Client: The target is a ketosteroid isomerase-related protein from Actinomycetota, possibly a single domain of it: MGEAREITDRLLDAYIAGDRDALVRLYATDAVAETPDAPRIEGGTAIADYLMAVRRAFPDAGRESTTRYESGDTAIDEGFFVGTHTEALITAEGLEVPPTGRSVRLRECNIVTVKDGMAVSHRQYFDQLDLMSQLGLVEPGGDTGSSRDAPSTDTSR

The starting design is this 80-residue minibinder: HPRPPRLRLYAVRLRKGDEEVVMVLIQLEDEEGRFSQGKVPFYEDTETEEVDVGNYRLRITARREGDRITFDVEMRRRPQ

The two are predicted to dock like this:
Amino acid sequence: MGEAREITDRLLDAYIAGDRDALVRLYATDAVAETPDAPRIEGGTAIADYLMAVRRAFPDAGRESTTRYESGDTAIDEGFFVGTHTEALITAEGLEVPPTGRSVRLRECNIVTVKDGMAVSHRQYFDQLDLMSQLGLVEPGGDTGSSRDAPSTDTSR
Amino acid sequence: HPRPPRLRLYAVRLRKGDEEVVMVLIQLEDEEGRFSQGKVPFYEDTETEEVDVGNYRLRITARREGDRITFDVEMRRRPQ
């Protein structure tokens, strides 16, 4: 088990424990994260704050890791994010997903690159449509097969 | 024959303060079966937005009637 695996495991544990101070210490000051919800988060403190906001929206958050890899300075964690959505979830753009009370089991992949004992890059992948569907927020849309067609999508309550 | 491109739109109602924001999620399958994704927010005073998804430019227009919102899409290939 190399350094990248060790740091990534501590990162994920700190996130689940809700330990912001540990997260700030584990990310480099100039670390960068990328997620479907927030395409670029610059700075270890900003990354920690983003993760704490997610944790706050899902107070019972947990992880079910299925596969762990390491290649050089990079660790990869495949698994599921699990939790119940009981507080507002705020995107990096400042948009709010009002609490739904719904539980999710969201497949995700985390790719963390480590330098000098700290995470410098963290890329997270998950299907944002899958998340919103599990939260019950997606209204059905139409399917179109034309480059010139103008499909209509009716969204009503 | 190459198949025509397929476009799927999904709407998600979000909030910014007391304002409702409708996020339009876009899935595009091109003529070669490649998938591209996009998203664009529609604030309450927003009528039209443009977004590039894959090799296409989409112009999306919101039409509002009470609580109902529908979207019309014009799609054209981007310049190469």

Where do they meet?

Consultant: The binder's first strand pairs backbone to backbone with the target at Glu96 and Glu139. Its side chains meet a hydrophobic surface that includes the target's Leu95, Val97, Leu129, Met132, Leu137 and Val138, and form salt bridges with Glu139 and Asp143. None of these binders has been made or tested, so all structures and outcomes are predictions.

Client: The first trial changes binder proline 4 to asparagine, in a loop with no lasting target contact. What happens?

Consultant: It ranks about the same. The pose shifts, but Asn4 finds no steady partner either, so the starting sequence remains the working design.

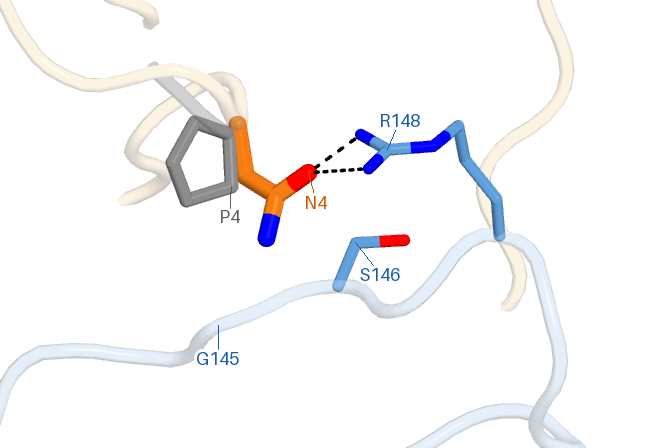
Proline 4 to asparagine near target Gly145, Ser146 and Arg148, with the old side chain gray, the new one orange and target residues blue. These views use one predicted model apiece and draw its polar contacts as dashes; the text goes by what most predictions agree on, which may be fewer bonds.

Client: What about tyrosine 56 to glutamate? Tyr56, on the binder's fifth strand, has no stable hold on the target.

Consultant: Predicted affinity is essentially unchanged. Glu56 is also unengaged. Binder Arg13 loses its salt bridge to target Glu139, at no evident cost.

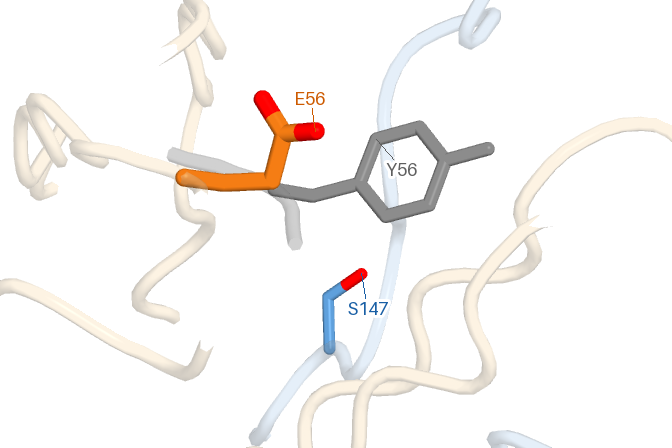
Tyrosine 56 to glutamate, with target Ser147.

Client: And threonine 70 to asparagine, on the sixth strand, also without a steady contact?

Consultant: The two perform alike in silico. Asn70 picks up nothing, so this polar swap is left behind.

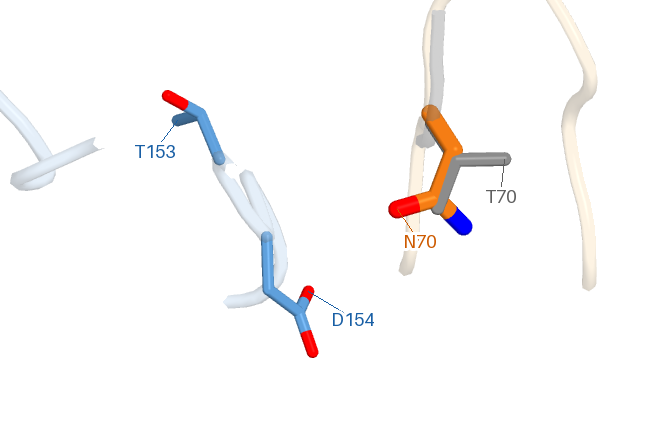
Threonine 70 to asparagine, with target Thr153 and Asp154.

Client: On the first strand, Leu7 only grazes target Asp143. How does leucine 7 to alanine fare?

Consultant: Predicted affinity rises, and Ala7 enters the working design. It makes no steady contact itself, but the pose shifts and binder Val73 gains a backbone hydrogen bond with target Gly145. A smaller side chain may let this glycine-rich stretch of the target settle closer.

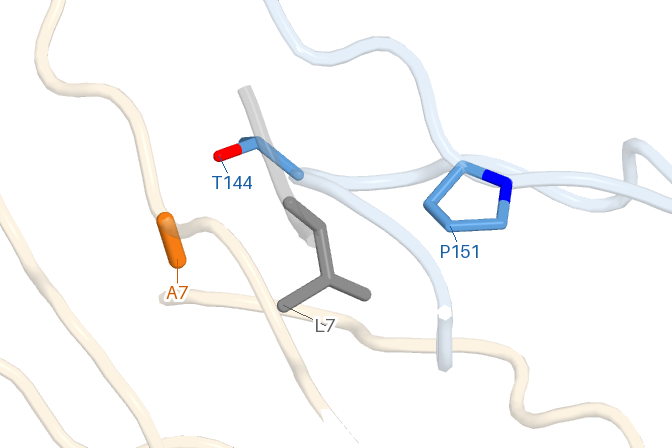
Leucine 7 to alanine, with target Thr144 and Pro151.

Client: Binder Tyr10 rests against target Leu129 and Val138. What does tyrosine 10 to glutamate do?

Consultant: It ranks far worse and is discarded. The binder no longer has a reliable modelled pose, so there are no new contacts to describe. Replacing an aromatic ring with a charge probably spoils a hydrophobic anchor, since a carboxylate is costly to bury against such side chains.

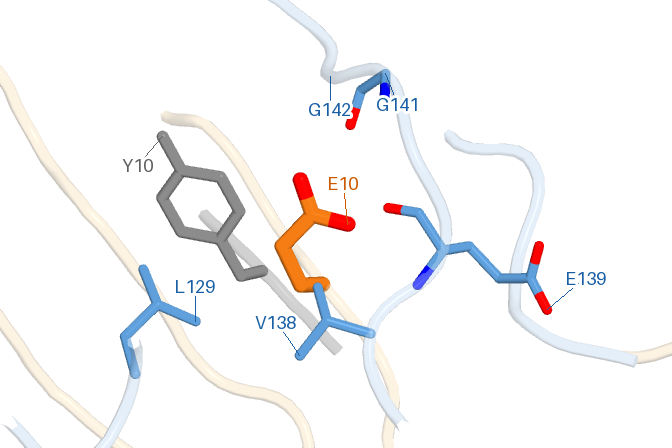
Tyrosine 10 to glutamate, with target residues including Leu129 and Val138.

Client: What about arginine 76 to glutamate? Arg76, on the sixth strand, has no regular partner on the target.

Consultant: The charge reversal leaves the ranking about level and is not kept. Glu76 stays unengaged, although the pose shifts and binder Arg6 gains a salt bridge to target Asp143.

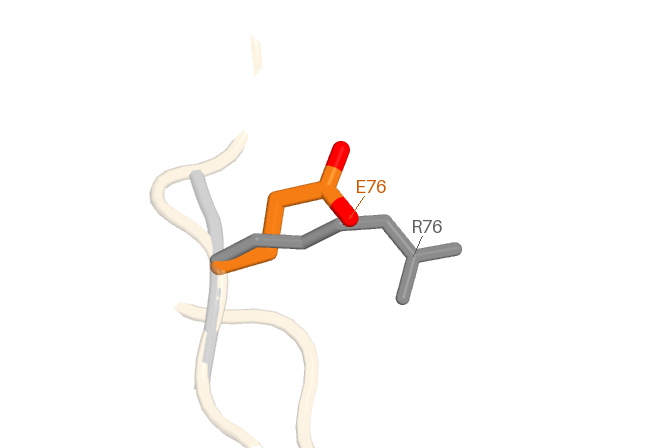
Arginine 76 to glutamate, with no target residue close enough to show.

Client: Binder Ala11 pairs with target Glu139 through the backbone. What comes of alanine 11 to tyrosine?

Consultant: It outperforms the working design in silico and is carried forward. Tyr11 keeps the pairing, adds a hydrogen bond to Glu139, and lies across Glu139, Pro140 and Gly141. The ring probably covers surface that alanine cannot reach.

The pose also shifts. Binder Arg6 meets target Gly145 and Arg8 forms a salt bridge with Asp143, while Arg13 stops leaning on Glu139 and Val73 loses its bond to Gly145.

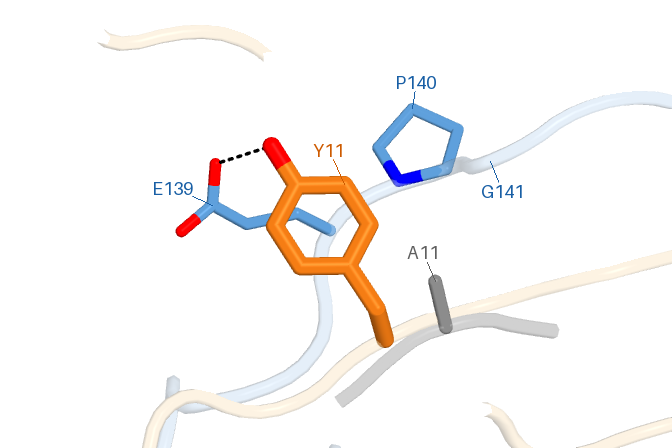
Alanine 11 to tyrosine, with target Glu139, Pro140 and Gly141.

Client: On the sixth strand, Met75 sits against target Thr144. What about methionine 75 to lysine?

Consultant: That is predicted to weaken binding, so Met75 stays. Lys75 hydrogen-bonds to Thr144, but this apparently does not repay the loss of methionine's nonpolar contact.

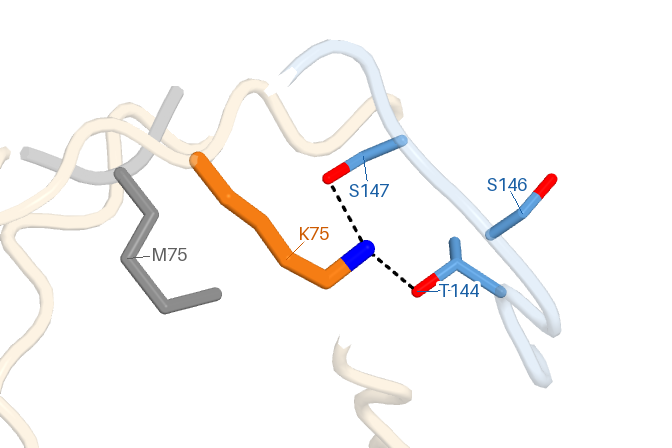
Methionine 75 to lysine, with target Thr144, Ser146 and Ser147.

Client: Binder Tyr11 hydrogen-bonds to Glu139 and covers Pro140 and Gly141. How does tyrosine 11 to phenylalanine compare?

Consultant: It ranks about the same, and tyrosine is retained. Phe11 preserves the backbone pairing and ring contacts but loses the extra hydrogen bond, and binder Phe71 loses a backbone bond to target Gly141. This suggests that the ring matters more than the hydroxyl.

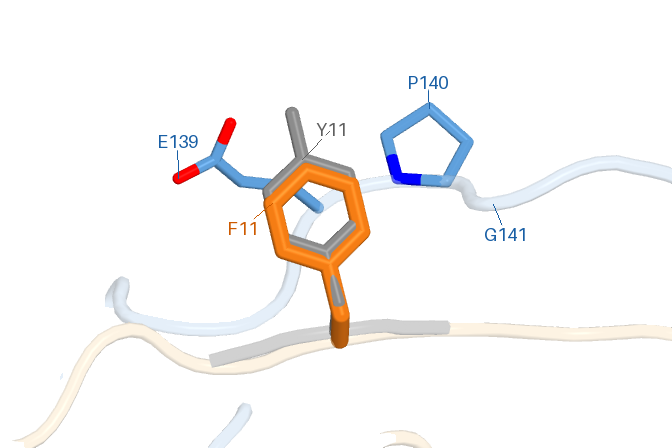
Tyrosine 11 to phenylalanine, with target Glu139, Pro140 and Gly141.

Client: Binder Leu9 pairs with the backbone of target Gly141 and Gly142 and nestles against Gly141. What about leucine 9 to tyrosine?

Consultant: Predicted affinity falls, so leucine stays. Tyr9 keeps the pairing and extends its reach to Gly142 and Asp143, but binder Arg6 loses touch with Gly145 and Phe71 loses its bond to Gly141. The bigger ring may disturb how the target's strand lies along the binder.

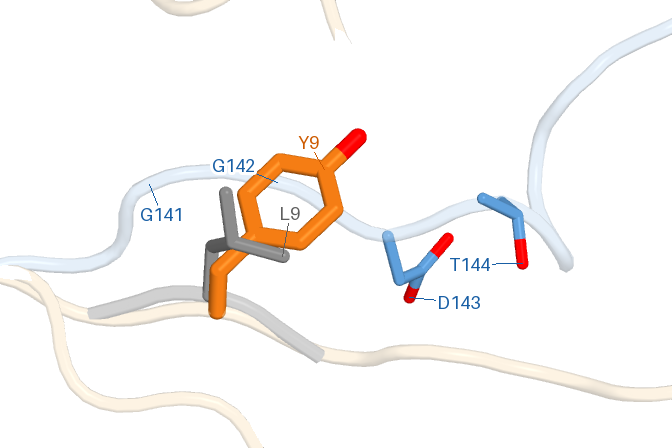
Leucine 9 to tyrosine, with target Gly141 through Thr144.

Client: What does proline 4 to lysine do? That loop proline still has no steady contact.

Consultant: There is no appreciable predicted effect. Like asparagine, lysine finds no lasting partner there, and Pro4 remains.

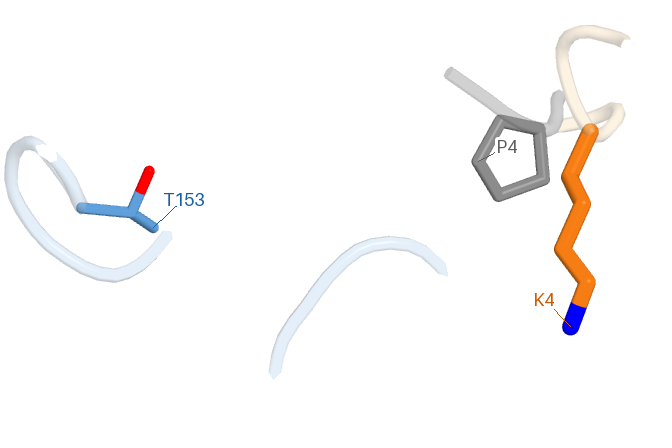
Proline 4 to lysine, with target Thr153.

Client: And proline 2 to arginine, in the same loop and likewise unattached to the target?

Consultant: The ranking hardly moves. Arg2 forms no stable contact despite its reach, and it is not adopted.

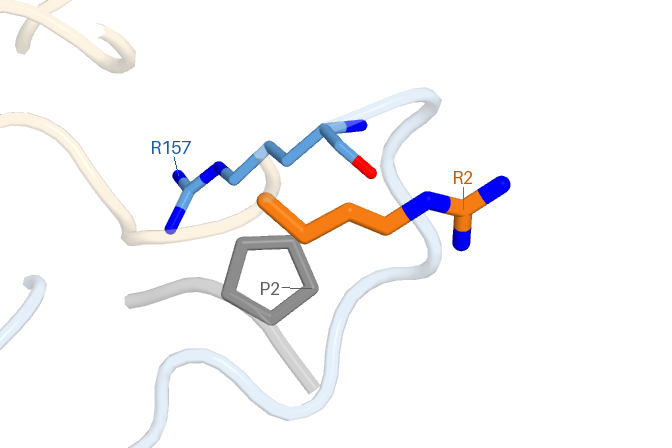
Proline 2 to arginine near target Arg157, with the old binder laid onto the new pose.

Client: In the working design, Ala7 now hydrogen-bonds through its backbone to target Thr144. What about alanine 7 to methionine?

Consultant: It underperforms in silico, so alanine stays. The pose shifts, and Met7 merely brushes Asp143 and Thr144, without those bonds. Binder Arg6 and Phe71 also lose their links to Gly145 and Gly141. With both leucine and methionine trailing alanine, a close backbone approach seems to need a small residue here.

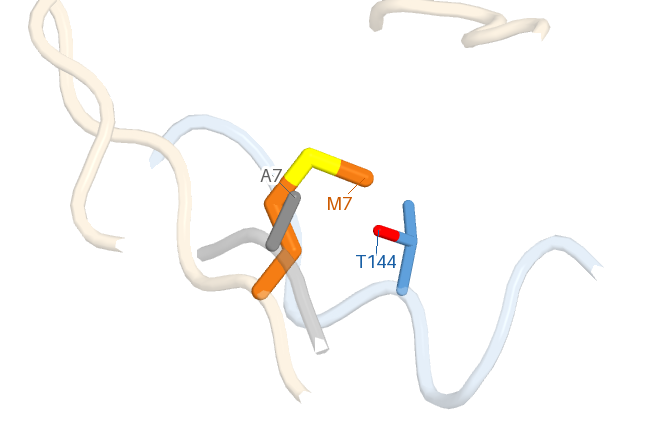
Alanine 7 to methionine near target Thr144, with the old binder laid onto the new pose.

Client: How about leucine 9 to arginine, where the leucine touches Gly141 and pairs with Gly141 and Gly142?

Consultant: Predicted affinity falls sharply, and the change is dropped. Arg9 keeps the pairing and adds a hydrogen bond to the Gly141 backbone, but the pose shifts. Binder Arg8 loses its salt bridge to Asp143, and Tyr11 gives up its side-chain hold on Glu139 while gaining contact with Thr155. Taken with the tyrosine result, this suggests that a compact hydrophobic residue fits best, and that a long charged one is especially disruptive.

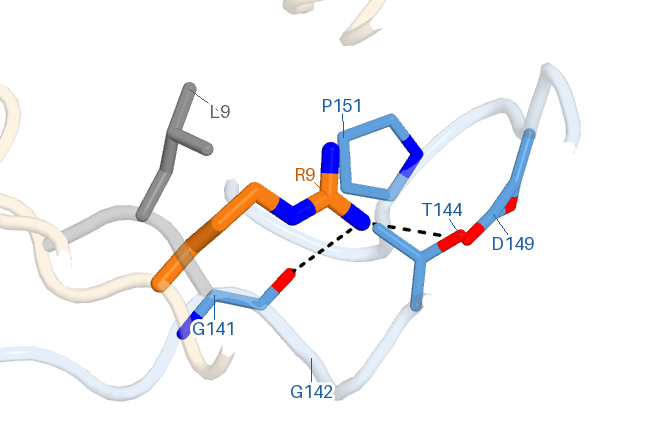
Leucine 9 to arginine, with target residues including Gly141, Gly142 and Thr144.

Client: On the binder's second strand, Leu25 touches target Leu129. What comes of leucine 25 to phenylalanine?

Consultant: The change is predicted to strengthen binding, and it joins the working design. Phe25 keeps the Leu129 contact and also reaches Gln128. Its broad ring probably covers more of this target helix while staying nonpolar.

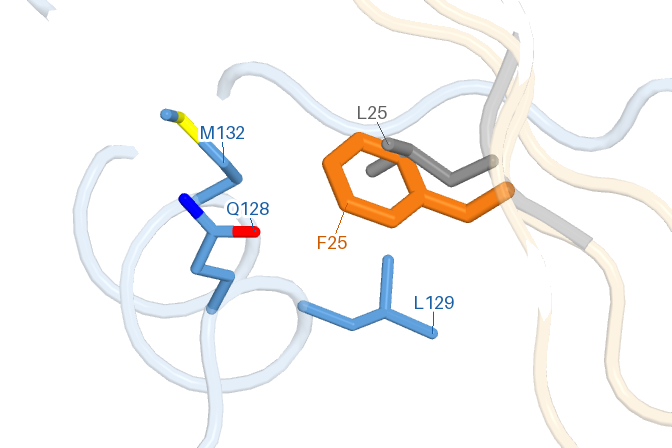
Leucine 25 to phenylalanine, with target Gln128, Leu129 and Met132.

Client: What about serine 36 to alanine, on the third strand, with no steady target contact?

Consultant: Predicted affinity holds level. Ala36 is no more engaged than serine, which stays.

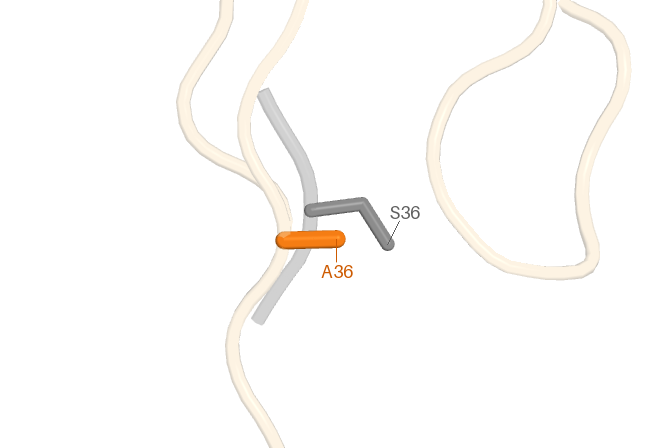
Serine 36 to alanine, with no target residue close enough to show.

Client: And glycine 38 to alanine, on the same strand and also free of lasting contact?

Consultant: It performs much the same in silico. The added methyl group finds nothing on the target, and Gly38 remains.

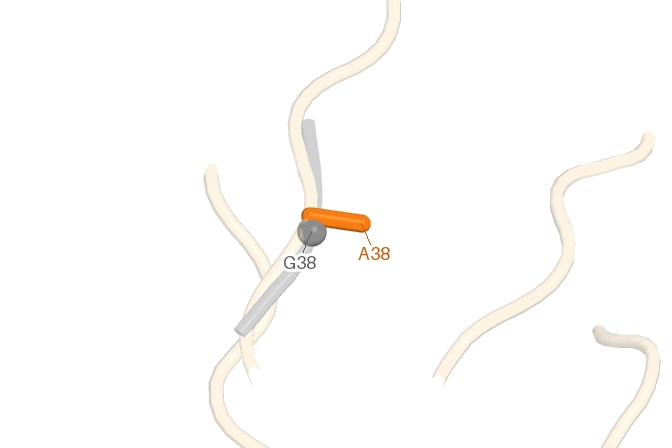
Glycine 38 to alanine, with no target residue close enough to show.

Client: Binder Pro2 now just skims target Thr153. What does proline 2 to threonine do?

Consultant: It ranks neither better nor worse and is not kept. Thr2 has no steady contact, so that light touch seems dispensable.

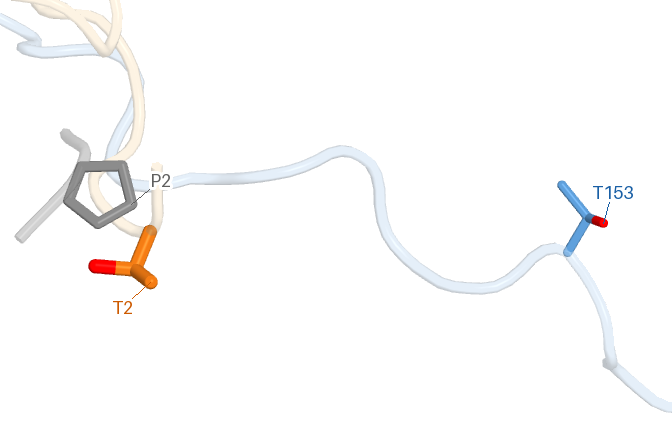
Proline 2 to threonine, with target Thr153.

Client: Binder Val12 is seated against target Met132, Leu137 and Val138. How does valine 12 to isoleucine fare?

Consultant: It ranks worse, and valine stays. Ile12 touches the same residues, so the contacts do not explain the drop. The extra carbon may crowd an already snug fit.

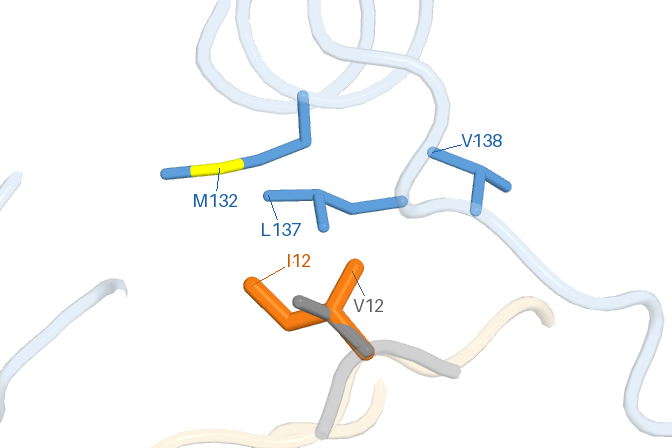
Valine 12 to isoleucine, with target Met132, Leu137 and Val138.

Client: Which design comes out best overall?

Consultant: The one combining leucine 7 to alanine, alanine 11 to tyrosine and leucine 25 to phenylalanine. It ranks far better than the start, and its interface is predicted with confidence.

Its sequence is: HPRPPRARLYYVRLRKGDEEVVMVFIQLEDEEGRFSQGKVPFYEDTETEEVDVGNYRLRITARREGDRITFDVEMRRRPQ

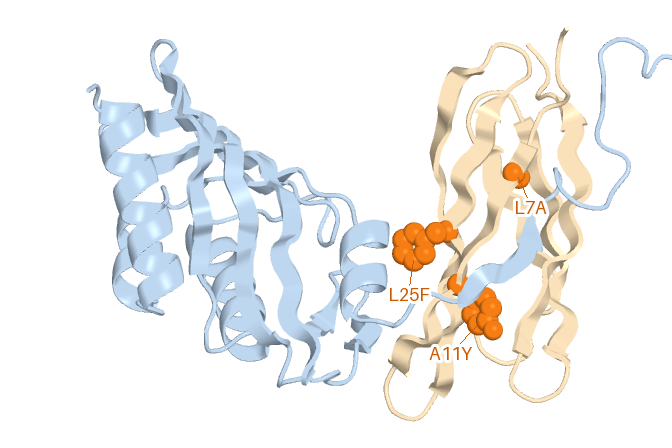
The whole final complex, with the target pale blue, the binder pale orange and side chains that differ from the start as orange spheres.

Client: So what does this target want from a binder?

Consultant: The predictions favor a first strand that pairs with the target's backbone between Glu139 and Thr144. Along that binder strand they prefer a small residue at 7, a compact hydrophobic one at 9, and an aromatic ring at 11 over target Pro140 and Gly141.

The target's hydrophobic surface suits Tyr10 against Leu129 and Val138, Val12 against Met132, Leu137 and Val138, and Phe25 against Gln128 and Leu129. Methionine is favored over lysine at 75, beside target Thr144. Binder Leu14, Lys16 and Val21 also meet target Leu95, and Arg6 and Arg13 form salt bridges with Asp143 and Glu139, though no trial changes them.

The predictions argue against glutamate at 10, arginine at 9, lysine at 75, and extra bulk at 7, 9 or 12. A new hydrogen bond is no guarantee of a gain, and the changes tried at positions with little or no target contact make little difference, with position 7 the exception.